# Tuning a minibinder for Sulfotransferase 1C2

The target is Sulfotransferase 1C2 from Araneoidea.

Target sequence: MSEGVLPLPSEIPASQFVDGFQLPAMFPADSFRSVVQYKPRDDDVFIVTYPKCGTTWTQNIVLLIFRQGKPAESAIEFFSASPFLEITGAKAAETMPRPGACKVHLPFHLTPWSDKAKYIYVARNPKDCCVSYYHHMRNIPDHGFNGTFDQFFEIFLSGKIDYEDYFDHLMGWYEHR

Starting minibinder: MLTVEELRQFMYILAYEADPDNAAEVLRDLEELLDALEALDPDSEEYLEFYNRFVDVYEEANQ

Nothing here was measured, so every structure and every effect on binding is a model's prediction.

## The binder's first and third helices

How does the E59Q candidate stack up against the starting design on binding? It is predicted to fall behind. Glu59, in the binder's third helix, rests against target Ser74 and Ala75 and hydrogen-bonds to the backbone of Ala75 and Ile76. Glutamine only grazes these residues. A carboxylate accepts hydrogen bonds from backbone NH groups at the start of a helix better than a neutral amide does, which may explain the difference. The starting design remains the template, meaning the best design so far, on which each candidate is built.

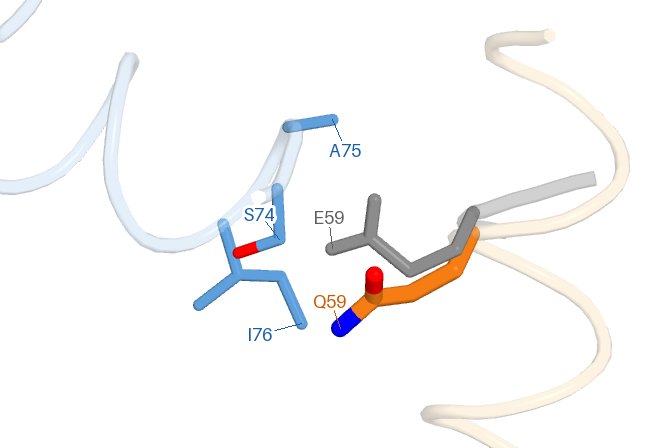
E59Q beside target Ser74, Ala75 and Ile76, with the old side chain in gray, the new one in orange and target residues in blue. Dashes in these pictures mark polar contacts in a single prediction; the text goes by what most predictions agree on, which may be fewer bonds.

Does Y16F/P20E sacrifice binding strength? No, predicted strength is about preserved. Tyr16 in the binder's first helix nestles among target Pro24, Met26, Phe27, Phe84 and His136. Phenylalanine trades Pro24 and Met26 for Pro51 and His105, and its backbone hydrogen bond moves from His136 to Lys52. In the binder's loop, Glu20 loses the backbone hydrogen bond that Pro20 makes to target Asn139. New contacts elsewhere, including with target Ile140 and Pro141, may compensate. The template stays.

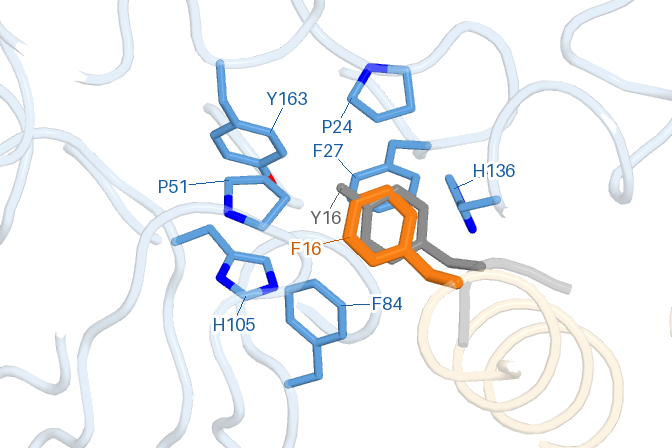
Y16F among target Phe27, Pro51, Phe84, His105 and His136.

What happens to binding with L2E/Y12L? It is predicted to increase. Leu2, near the binder's N-terminus, leans on target Ile76, whereas glutamate only brushes Ile76 and Ser80. In the first helix, Leu12 meets target Pro28 and Ile87 just as tyrosine does. Leucine may suit that nonpolar patch, but the contacts don't explain the gain, and neither substitution can be credited alone. Both go into the template.

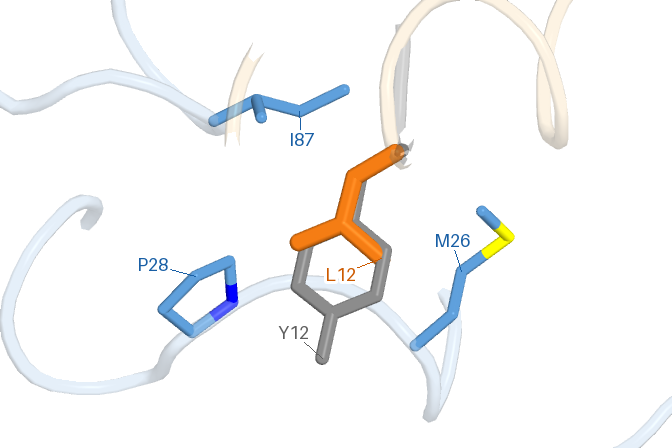
Y12L next to target Met26, Pro28 and Ile87.

Is the interaction likely to be reinforced by Q9L/Y16F? No, the model leaves it much as it is. In the binder's first helix, Leu9 gives up glutamine's hydrogen bond to the backbone of target Thr88 for a nonpolar contact with Ile87. Binder Phe16 stays in its aromatic pocket, again reaching target Pro51 and His105. The gains and losses may cancel, and neither substitution is kept.

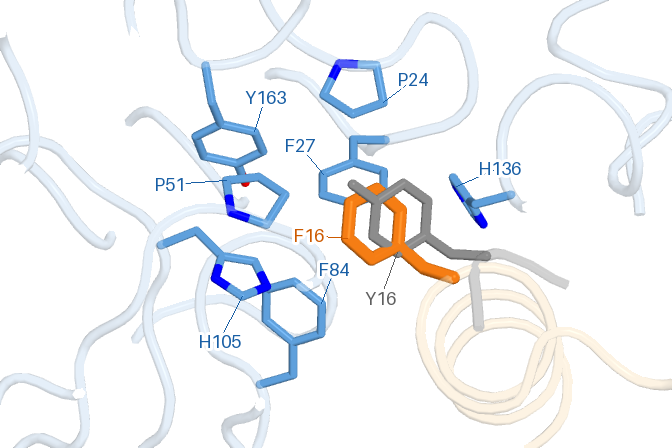
Y16F with target Pro24, Phe27, Pro51, Phe84, His105 and His136.

Is binding worse or better with Y16H? Neither, by prediction, so the template keeps tyrosine. The smaller histidine ring loses target Pro24 and Met26 but holds on to Phe27, Phe84 and His136 and adds a hydrogen bond to His105. This pocket seems to accept a polar ring as well as a greasy one.

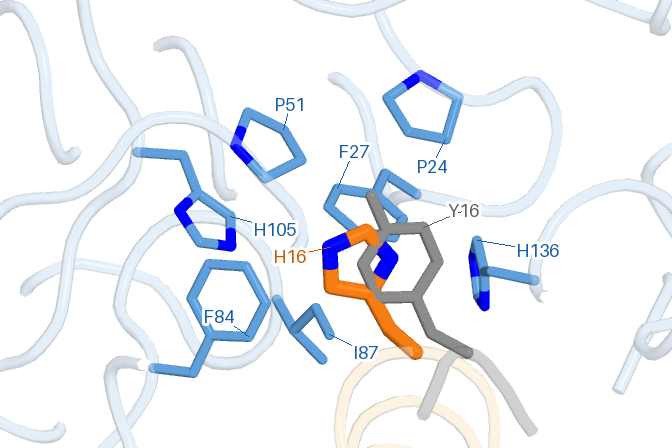
Y16H among target Phe27, Phe84, His105 and His136.

If we introduce E2R/F10Y, does binding go down? No, it is expected to hold steady. Binder Arg2 regains contact with target Ile76, while Tyr10 in the first helix lies against Ile76 and Phe79, as phenylalanine does. The shared ring probably does the work there. The template is unchanged.

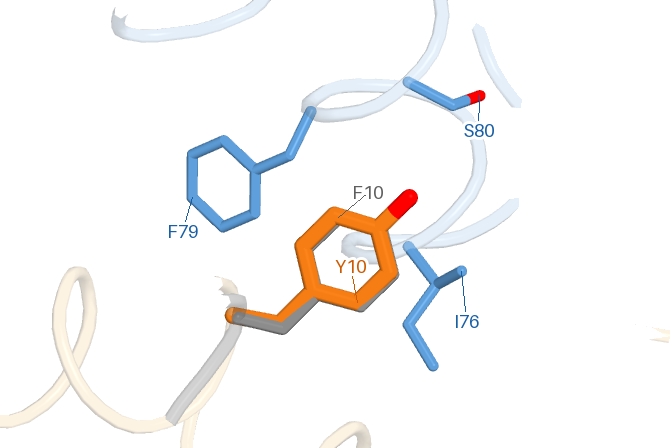
F10Y beside target Ile76, Phe79 and Ser80.

How does E2T/E17R compare with the template? Its predicted binding is weaker. Binder Thr2 makes no lasting contact. In the first helix, Glu17 forms a salt bridge with target Lys103, which arginine loses, lying against target Phe79 instead. Reversing the charge near a lysine is the likelier cause, though this candidate doesn't isolate it.

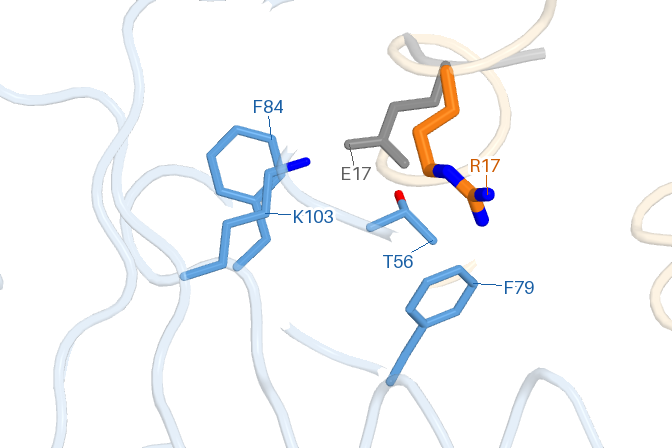
E17R near target Phe79, Phe84 and Lys103.

Does E59P cost binding strength? Yes, and the predicted loss is large. Proline keeps only a glancing contact with target Ala75, and the hydrogen bonds to the target backbone disappear. Its side chain cannot accept such bonds, and it may also distort the binder's third helix.

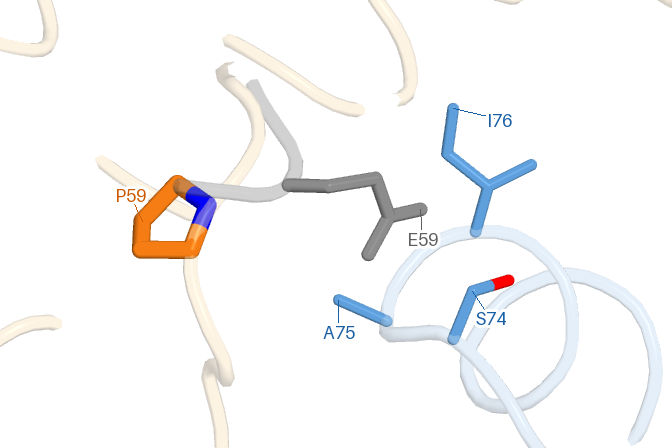
E59P beside target Ser74, Ala75 and Ile76.

What does I13T/P20D do to binding? Computed binding decreases. Ile13 in the binder's first helix fits against a hydrophobic cluster of target Phe79, Phe84 and Ile87, and the smaller, more polar threonine no longer reaches Ile87. In the binder's loop, Asp20 replaces proline's contact with target Asn139 with a backbone hydrogen bond. Either substitution could contribute to the loss.

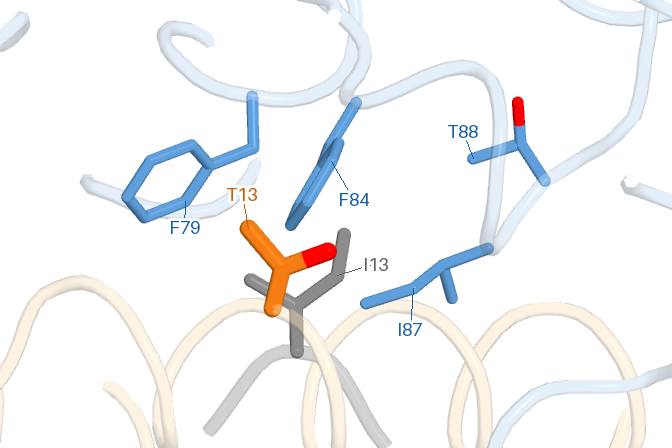
I13T facing target Phe79, Phe84, Ile87 and Thr88.

## Across all three helices

Is L27H/E59N likely to reinforce the interaction? No, it is predicted to undermine it. Leu27 in the binder's second helix touches target Pro141, and histidine loses that contact. Binder Asn59 still hydrogen-bonds to the backbone of target Ala75 and Ile76, but it is shorter than glutamate, uncharged, and no longer snug against Ala75. Retaining those bonds is apparently not enough here, though the blame can't be divided.

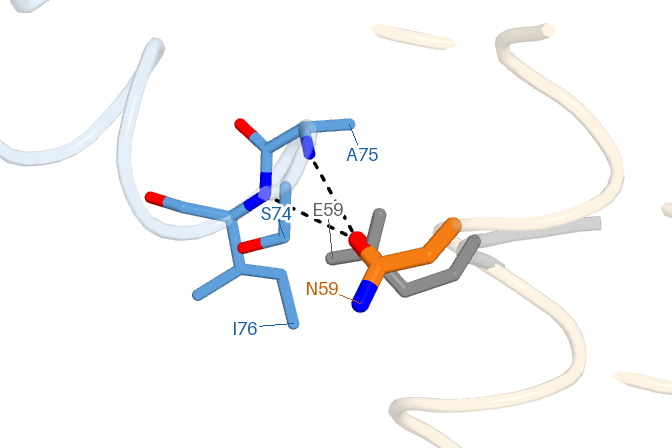
E59N beside target Ser74, Ala75 and Ile76.

Is binding better or worse with I13T alone? Worse, the model predicts. Threonine keeps target Phe79 but loses Phe84 and Ile87. This substitution is therefore unfavorable even without P20D, probably because it removes nonpolar bulk and puts a hydroxyl against an oily surface.

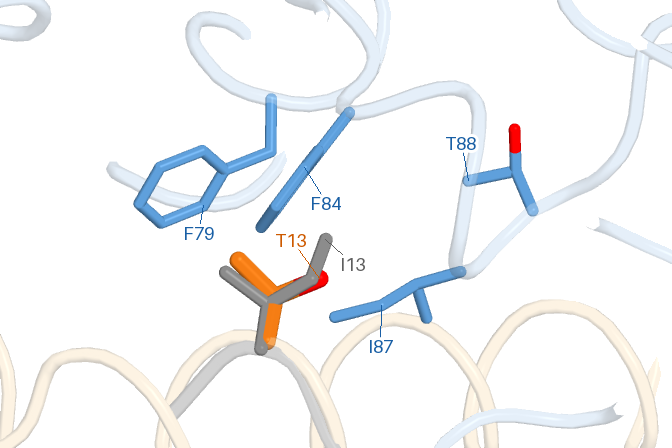
I13T with target Phe79, Phe84, Ile87 and Thr88.

With Y16F on its own, does binding drop? No, modelled binding holds steady. Phenylalanine reproduces tyrosine's contacts, including the backbone hydrogen bond to target His136. The hydroxyl appears dispensable, but removing it brings no clear benefit, so Tyr16 stays in the template.

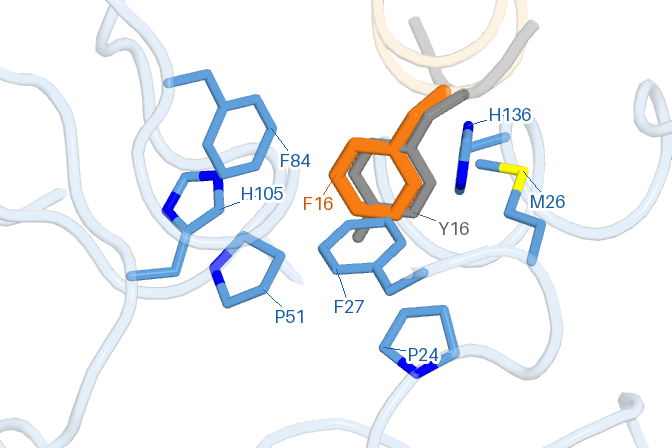
Y16F among target Pro24, Met26, Phe27, Phe84 and His136.

Where does L12Q/E59I stand against the template? Far behind it in predicted binding. The model cannot place this candidate reliably, so its contacts are unknown. Glutamine puts a polar group where binder Leu12 meets target Pro28 and Ile87, and isoleucine cannot make the side-chain hydrogen bonds of binder Glu59. Both could plausibly hurt.

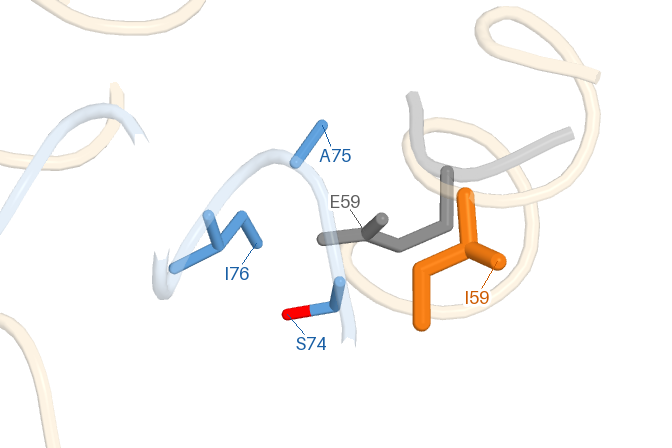
E59I with target Ser74, Ala75 and Ile76.

Does E2Y/F10P give up binding strength? Yes, a great deal, by prediction. Binder Tyr2 gains contact with target Ile76 and a hydrogen bond to Ser80, but Pro10 loses Ile76 and only skims Phe79. Losing the aromatic ring and placing proline inside the first helix probably outweigh anything the tyrosine adds.

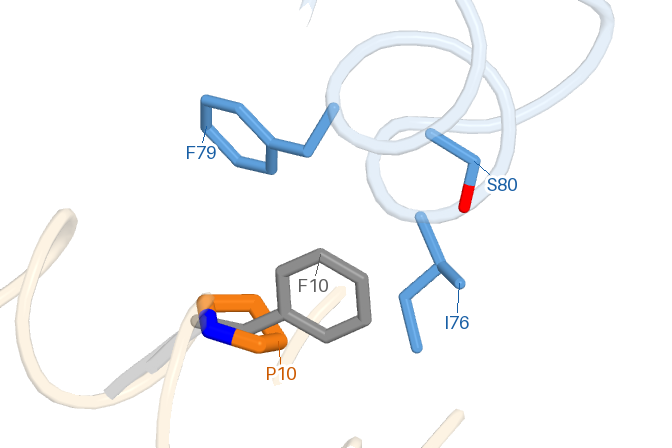
F10P beside target Ile76, Phe79 and Ser80.

What happens to binding when A23K goes in? It is predicted to increase. Ala23 in the binder's second helix has no lasting contact with the target. Lysine reaches a target loop, hydrogen-bonding to the backbone of Asn139 and lying against Pro141. Its amine suits a backbone carbonyl and its long hydrocarbon stem suits a proline ring, which may account for the gain. Elsewhere, binder Tyr16 picks up target Ile140 and binder Glu17 picks up Phe84, while binder Pro20 lets go of Asn139. This candidate becomes the template.

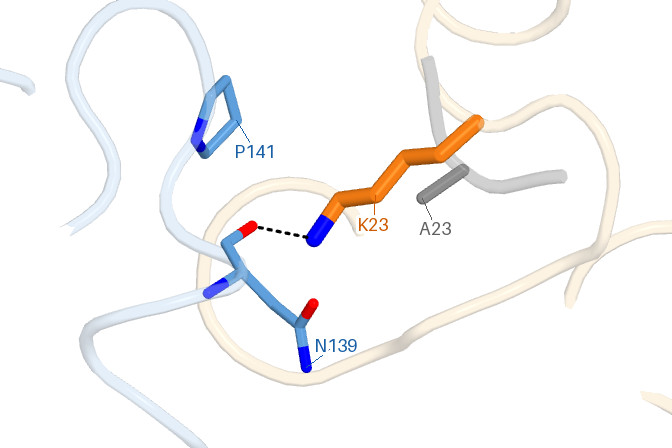
A23K beside target Asn139 and Pro141.

## The rim of the interface and beyond

Is E6Q likely to strengthen the interaction? No, it is expected to leave it as is. Neither glutamate nor glutamine at this first-helix position makes steady contact with the target, so the charge probably matters little. The template keeps Glu6.

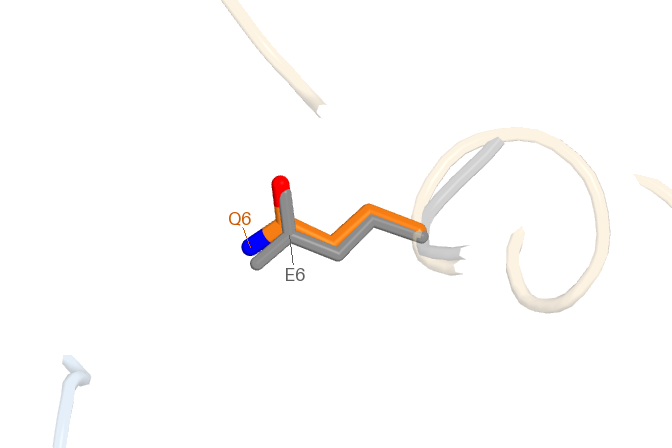
E6Q on the binder, with no target residue close enough to be drawn.

Is binding worse or better with M11Y/Y58F? It is about the same in the model. Binder position 11, in the first helix, stays clear of the target either way. In the third helix, Phe58 retains target Ile76 and Phe79 and adds Ala75, suggesting that the ring matters more than the hydroxyl. Other contacts come and go, with binder Lys23 losing its hydrogen bond to target Asn139. Neither substitution is carried forward.

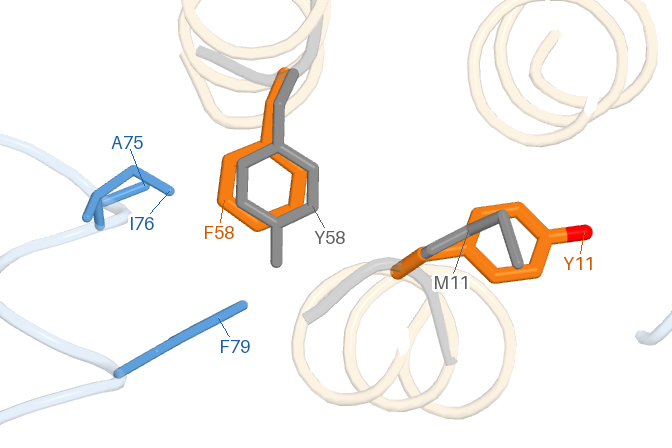
Y58F and M11Y, with target Ala75, Ile76 and Phe79.

If we introduce N62Y, does binding fall? No, predicted binding stays level. Asn62, at the end of the binder's third helix, touches target Ala75, and tyrosine extends to Phe79 as well. The extra contact brings no evident gain, so the template stays.

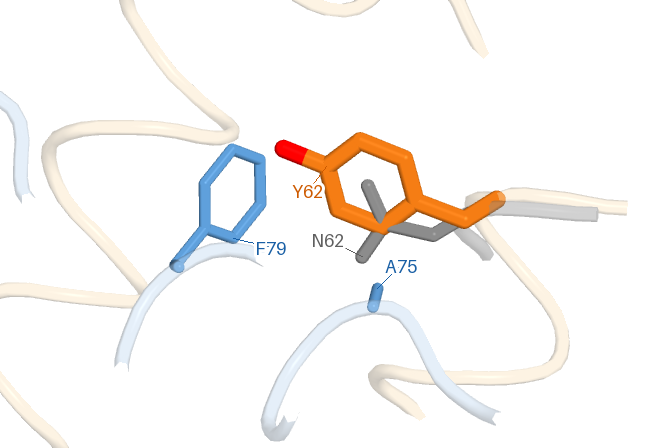
N62Y beside target Ala75 and Phe79.

## The whole interface

The best design is L2E/Y12L/A23K. It is predicted to bind far better than the starting design, and its interface is modelled with confidence.

Final sequence: METVEELRQFMLILAYEADPDNKAEVLRDLEELLDALEALDPDSEEYLEFYNRFVDVYEEANQ

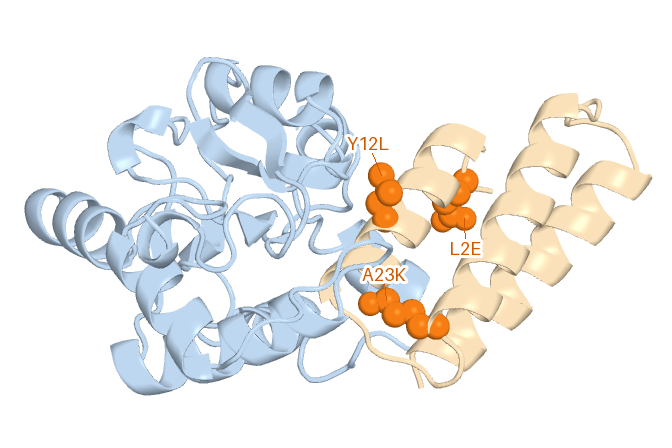
The final complex, with the target in pale blue, the binder in pale orange and the side chains that differ from the start as orange spheres.

The predictions favor a binder whose first helix presents a hydrophobic face: an aromatic ring at position 10 for target Ile76 and Phe79, leucine at 12 for Pro28 and Ile87 (an improvement seen only together with binder Glu2), and isoleucine at 13 for Phe79, Phe84 and Ile87. At binder position 16, tyrosine, phenylalanine and histidine all suit the pocket around target Phe27, Phe84 and His136. In the third helix, binder Val55 and an aromatic ring at 58 cover target Ile76.

Around that core, they favor charged side chains with specific partners: binder Glu59 for the backbone of target Ala75 and Ile76, binder Glu17 for target Lys103, and binder Lys23 for target Asn139 and Pro141, with binder Leu27 alongside.

They argue against replacing binder Glu59, since every candidate that does so fares worse, and against a small polar residue at 13. Proline within the contacting helices and a positive charge at 17 also look unfavorable, though the latter appears only in a paired substitution.